The target was a peptidase C51 domain-containing protein from Microbacteriaceae.

Target sequence: MRDSFTAPTQAQLDEAAAQARALAAAQAEREAREAQQAHAANSGGADGTSSAVTPRAEGDDYPWRDQLSDEQGGGLSPLRYYYRECVDFVAWRLNRDRGSTGPFIWNWATLTPGAGSAYAWAGQWATHGWRTSGTPVPGSVAWFTGNHVAYVQSVNSDGTVSLEEYNWGHSHAYNRRTIPASSVALFLYPPA

Starting minibinder sequence: QYYFDFTDEEAEEFQMKLAIAHLLIGLFKKPVELSFRGGSITLTPEEFQDAMKEFDKRFGKYFR

Every structure and every effect on binding described here was predicted by computation, not measured.

## Candidate 1

Together, p.Ile20Asp, p.His22Tyr, p.Leu27Trp and p.Gln49Leu ranked far worse than the starting design, which remained the incumbent. On the binder's first helix, His22 had rested against target Gly123 and Gln124, and Leu27 against target Ala126. Larger rings may have crowded that surface, but no reliable complex emerged to show it.

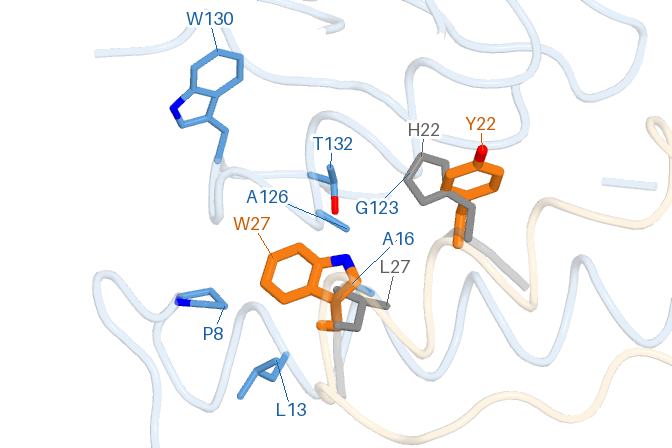
Substitutions p.Leu27Trp and p.His22Tyr are overlaid on the earlier pose near target Gly123 and Ala126, with old side chains gray, new ones orange and target residues blue. Throughout, dashed lines are the polar contacts of just the one model drawn; the discussion ignores those that don't recur across predictions.

## Candidate 2

The lone substitution p.Asp56Glu was predicted to be advantageous and was kept. In the binder's second helix, aspartate had hydrogen-bonded to target Ser117, Tyr119 and the Gly116 backbone. Glutamate gave up the backbone bond, retained the others and packed against Tyr119.

The binder shifted, its Gln15 bonding to the target Thr145 backbone and its His22 reaching target Ala120. Since the charge was unchanged, the extra methylene probably allowed a better seating.

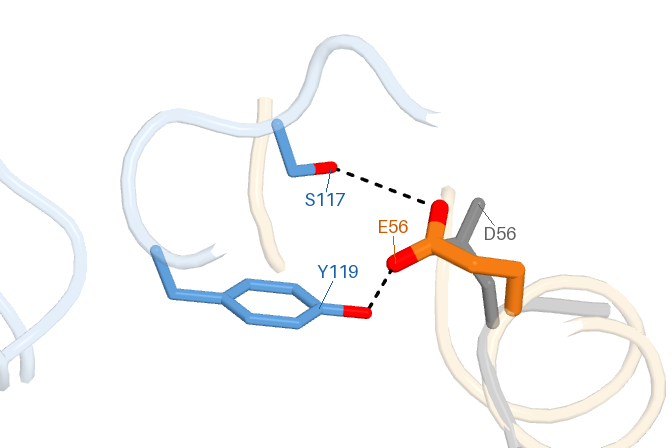
Substitution p.Asp56Glu is shown with target Ser117 and Tyr119, the old binder overlaid on the new pose.

## Candidate 3

The pair p.Glu12Ile and p.Leu23Arg ranked worse and was discarded. In the first helix, binder position 12 lost its contact with target Phe5. Binder Arg23 still met target Leu23, Ala122 and Leu186 and added a hydrogen bond to target Thr132, which perhaps did not repay the cost of placing a charge among nonpolar groups.

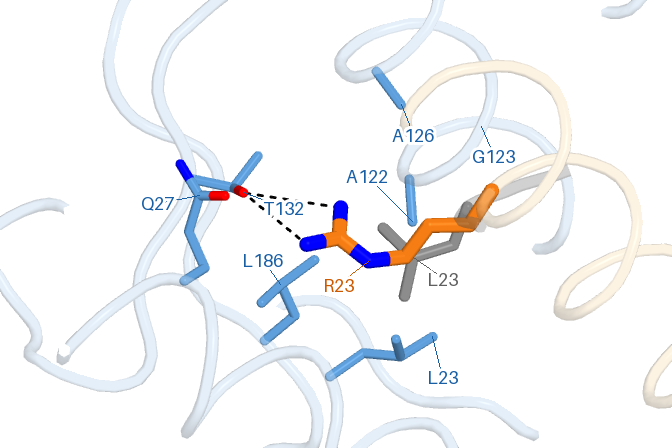
Substitution p.Leu23Arg is shown among target Leu23, Ala122, Thr132 and Leu186.

## Candidate 4

Combining p.Ala19Phe, p.His22Asn and p.Tyr62Phe was predicted to be severely damaging, and the incumbent stood. Binder Ala19, in the first helix, had fitted against target Tyr119 and Trp143, where a phenyl ring may have lacked room. Binder His22 and Tyr62 had also touched the target, and without a dependable pose the cause stayed uncertain.

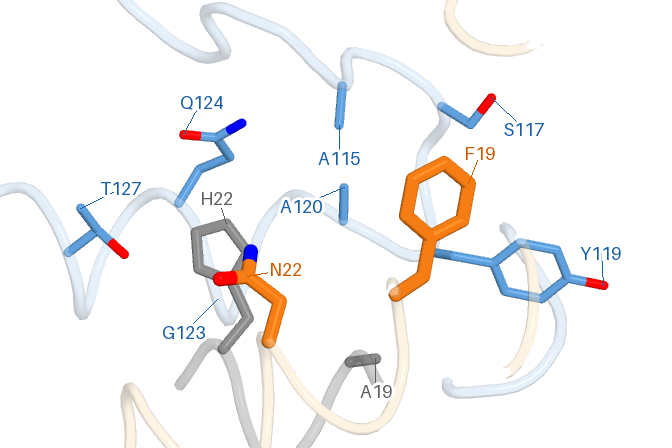
Substitutions p.His22Asn and p.Ala19Phe appear with target Tyr119, Ala120, Gly123 and Gln124.

## Candidate 5

With p.Ala19Val and p.Arg64Ser, the design ranked far worse and was dropped. It could not be placed confidently. Serine could not reproduce the salt bridge from the binder's terminal Arg64 to target Asp70, and even valine may have been too bulky at binder position 19.

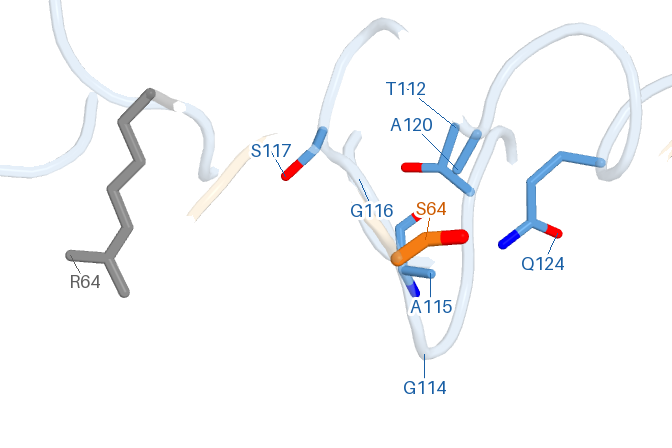
Substitution p.Arg64Ser is overlaid on the earlier pose, with target Gly114, Ala115 and Ser117 drawn.

## Candidate 6

The set p.Glu12Asp, p.Ala19Asp, p.Phe28Met and p.Phe55Met ranked far below the incumbent and was rejected. No credible pose resulted. Binder Phe28 and Phe55 had leaned on target Leu23 and Tyr119, respectively. Every replacement of binder Ala19 had now accompanied a large loss, suggesting a tight space, although none was tested alone.

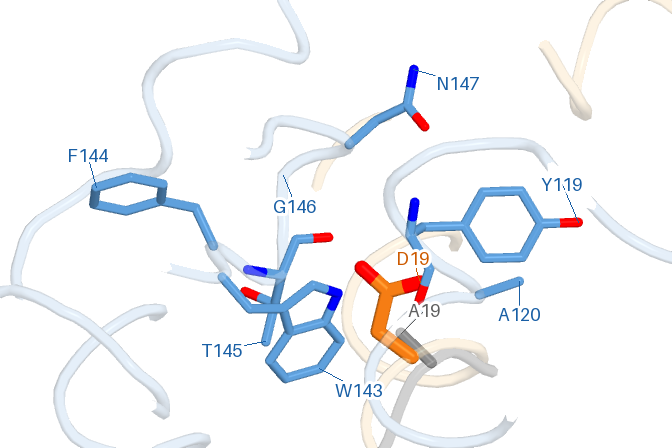
Substitution p.Ala19Asp is overlaid on the earlier pose beside target Tyr119 and Trp143.

## Candidate 7

The design carrying p.Leu24Lys and p.Gln49Tyr ranked better and became the incumbent. Binder Lys24 preserved leucine's contact with target Leu23, presumably through its aliphatic stem. On the second helix, Tyr49 hydrogen-bonded to target Thr127, whereas glutamine had lacked a stable partner. That bond plausibly helped, though neither substitution was isolated. Binder Met52 lost contact with target Tyr119.

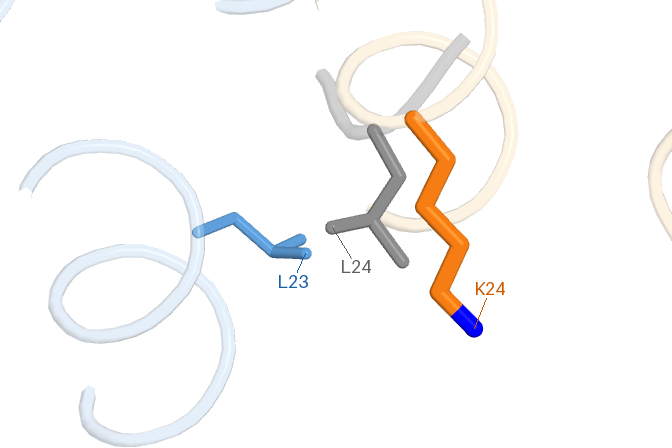
Substitution p.Leu24Lys is shown beside target Leu23.

## Candidate 8

Introducing p.Ile20His, p.Gly38Asn and p.Phe55Trp was predicted to be damaging, so none was retained. Binder His20 kept isoleucine's contacts with target Ala16, Gln19 and Ala20 and bonded to the Ala16 backbone. However, binder Trp55 lost phenylalanine's packing against target Tyr119, and binder Met16 left target Leu13, losses that may have outweighed the new bond. Asn38, in a binder loop, made no lasting contact.

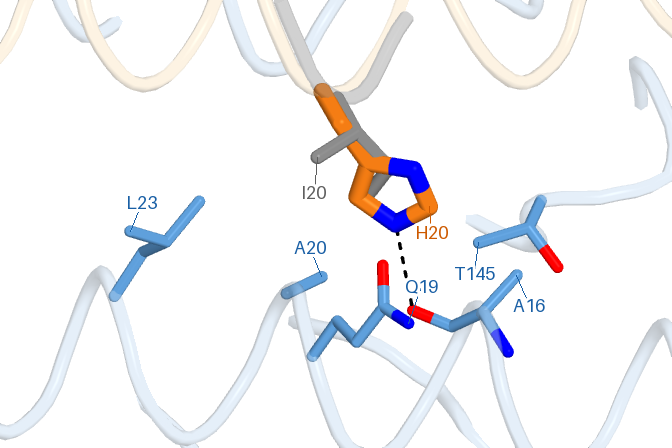
Substitution p.Ile20His appears with target Ala16, Gln19 and Ala20.

## Candidate 9

Substitutions p.Leu27Phe and p.Glu56Tyr were predicted to be tolerated, roughly matching the incumbent without replacing it. Binder Phe27 added contact with target Ala24 and a backbone hydrogen bond to target Arg30. Binder Tyr56 lost glutamate's bonds to target Ser117 and Tyr119, but binder Gln15 and Glu12, respectively, took over those partners, which may have compensated.

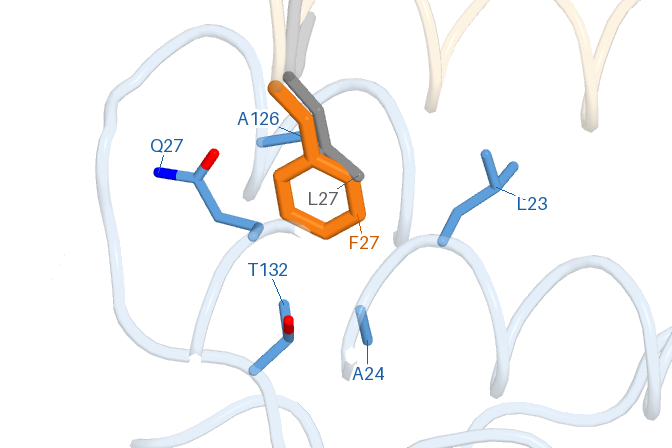
Substitution p.Leu27Phe is shown among target Leu23, Ala24, Gln27 and Ala126.

## Candidate 10

The combination of p.Leu27Thr, p.Phe28Trp, p.Phe36Asn and p.Arg64His ranked far worse and was set aside. No trustworthy complex was modelled. Mostly neutral histidine was an unlikely salt-bridge partner for target Asp70. Phe36, in a binder strand, had made no consistent target contact, so its replacement might instead have disturbed the fold.

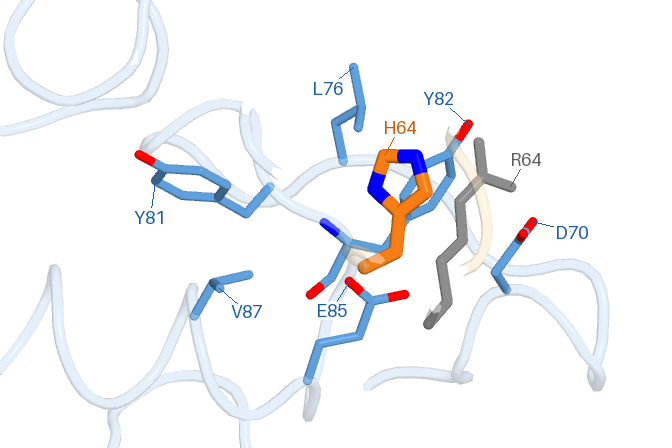
Substitution p.Arg64His is overlaid on the earlier pose near target Asp70, Tyr82 and Glu85.

## Candidate 11

When p.Met16Ala and p.Phe63Asn joined the reversions p.Lys24Leu and p.Tyr49Gln, the design ranked worse and the incumbent stayed. Binder Phe63 had packed against target Tyr119 and Asn147, bonding to the latter through its backbone. In a shifted pose, asparagine met target Trp108 instead. Binder Ala16 surrendered most of methionine's packing against target Pro8, Gln12 and Leu13, and the bond to target Thr127 vanished. Any of these losses could have contributed.

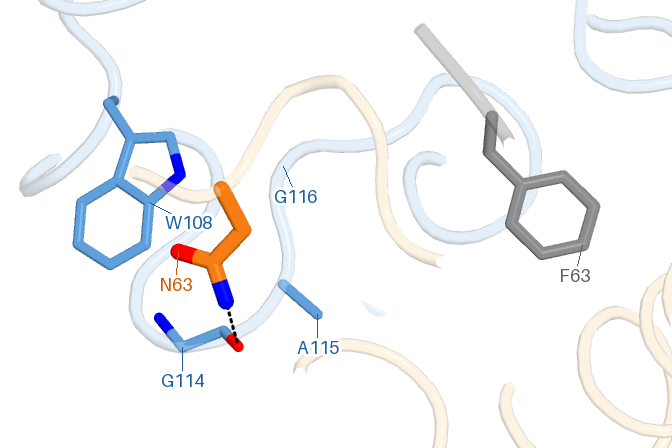
Substitution p.Phe63Asn is shown with target Trp108 and Ala115, the old binder overlaid on the new pose.

## Candidate 12

Pairing p.Leu27Val with p.Phe28Trp left the ranking about level, and neither was adopted. Binder Val27 lost target Ala126 but gained a backbone hydrogen bond to target Arg30, while binder position 28 exchanged target Leu23 and Arg30 for Ala26. This end of the first helix appeared to accept several hydrophobic shapes.

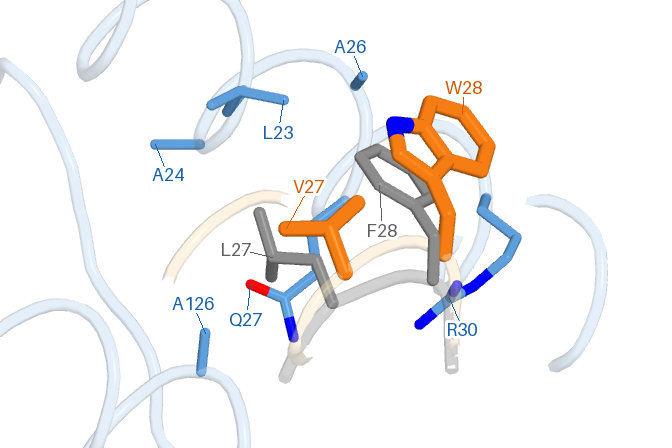
Substitutions p.Leu27Val and p.Phe28Trp appear with target Leu23, Ala26, Gln27 and Arg30.

## Candidate 13

Jointly, p.Glu10Arg, p.Glu13Arg and p.Glu56Tyr were predicted to be highly damaging and went no further. Binder Glu10 had lain against target Phe5, and binder Glu13 had grazed the same region. Tyr56 had been tolerated in candidate 9, so suspicion fell on the charge reversals, but the new pose was too uncertain to supply a mechanism.

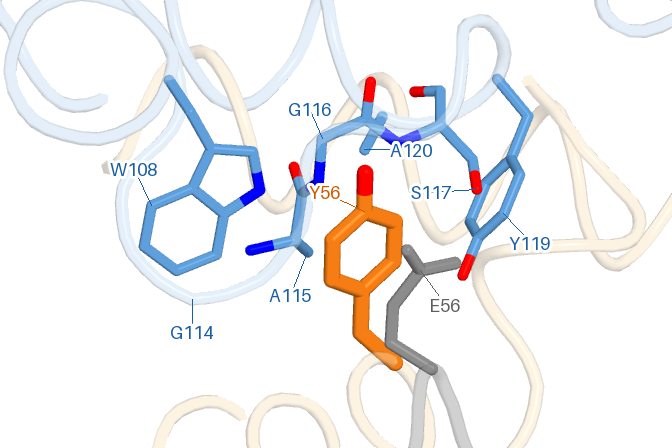
Substitution p.Glu56Tyr is overlaid on the earlier pose near target Ala115, Ser117 and Tyr119.

## Candidate 14

A design bearing p.Leu18Arg, p.Lys29Ser and p.Arg37Phe ranked far worse, leaving the incumbent in place. No convincing arrangement was found. The binder's loop residues Lys29 and Arg37 had only brushed the target, whereas its Leu18 had packed against target Tyr119. Putting a charge into that contact was one possible cause.

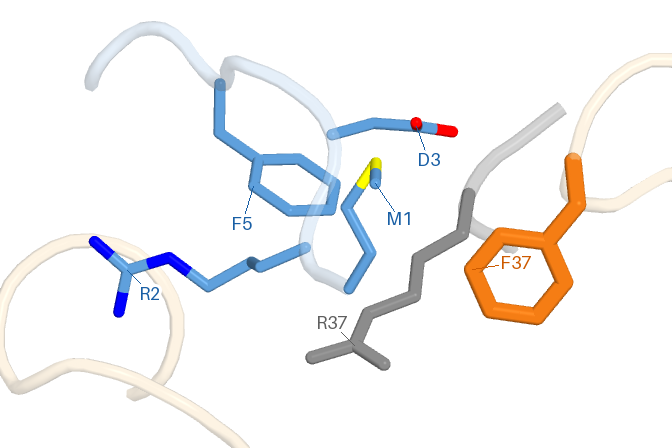
Substitution p.Arg37Phe is overlaid on the earlier pose beside target Met1, Asp3 and Phe5.

## Candidate 15

Substitutions p.Gln15Met, p.Met16Ile and p.Leu34Ile were together predicted to be advantageous and were carried forward. Binder Met15 lay against target Tyr119 as glutamine had, binder Ile16 kept target Pro8 and Leu13 but lost Gln12, and Ile34 in the binder strand had no regular target partner. No new contact explained the gain, though a less polar side chain may have suited the tyrosine ring.

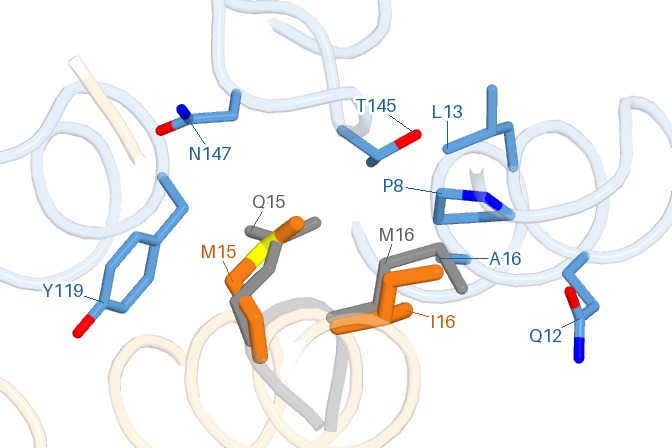
Substitutions p.Met16Ile and p.Gln15Met appear with target Pro8, Leu13 and Tyr119.

## Candidate 16

With p.Met15Phe, p.Ile25Val, p.Asp50Glu and p.Phe59Tyr, the design ranked better and displaced the incumbent. Binder Phe15 retained target Tyr119 and also reached Pro8 and Asn147. Binder Ile16 gained target Ala16 and Thr145, while binder Leu23 traded target Leu186 for Gly123. The other substituted residues made no persistent target contact, so the broad ring of Phe15 was the likeliest, though unproven, contributor.

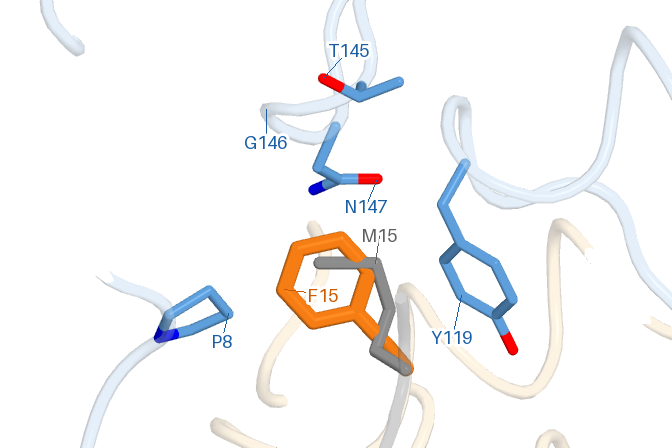
Substitution p.Met15Phe is shown among target Pro8, Tyr119 and Asn147.

## What the predictions favored

Candidate 16 was the best design overall, ranking far above the start with a confidently predicted interface. It carried p.Gln15Phe, p.Met16Ile, p.Leu24Lys, p.Ile25Val, p.Leu34Ile, p.Gln49Tyr, p.Asp50Glu, p.Asp56Glu and p.Phe59Tyr.

Final sequence: QYYFDFTDEEAEEFFIKLAIAHLKVGLFKKPVEISFRGGSITLTPEEFYEAMKEFEKRYGKYFR

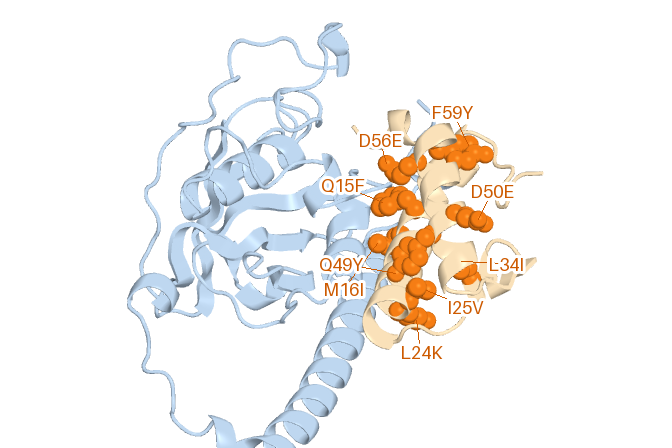
The whole final complex is shown with the target pale blue, the binder pale orange and side chains that differ from the start as orange spheres.

The predictions favored a binder that surrounded target Tyr119 with nonpolar side chains: phenylalanine at positions 15, 55 and 63, leucine at 18, methionine at 52 and a small alanine at 19. Hydrophobic residues at binder positions 16, 20, 23, 27 and 28 covered the neighboring target helices, with some freedom of shape at 27 and 28.

The favored polar contacts joined binder Glu56 to target Ser117 and Tyr119, binder Tyr49 to target Thr127, and binder Arg64 to target Asp70. Only the preference for glutamate over aspartate at 56 was shown in isolation.

The changes to avoid in the binder, all inferred from combined substitutions, were enlarging Ala19, putting charge at 18, 20 or 23, reversing the charges at 10 and 13, and replacing His22, Phe55, Phe63 or Arg64.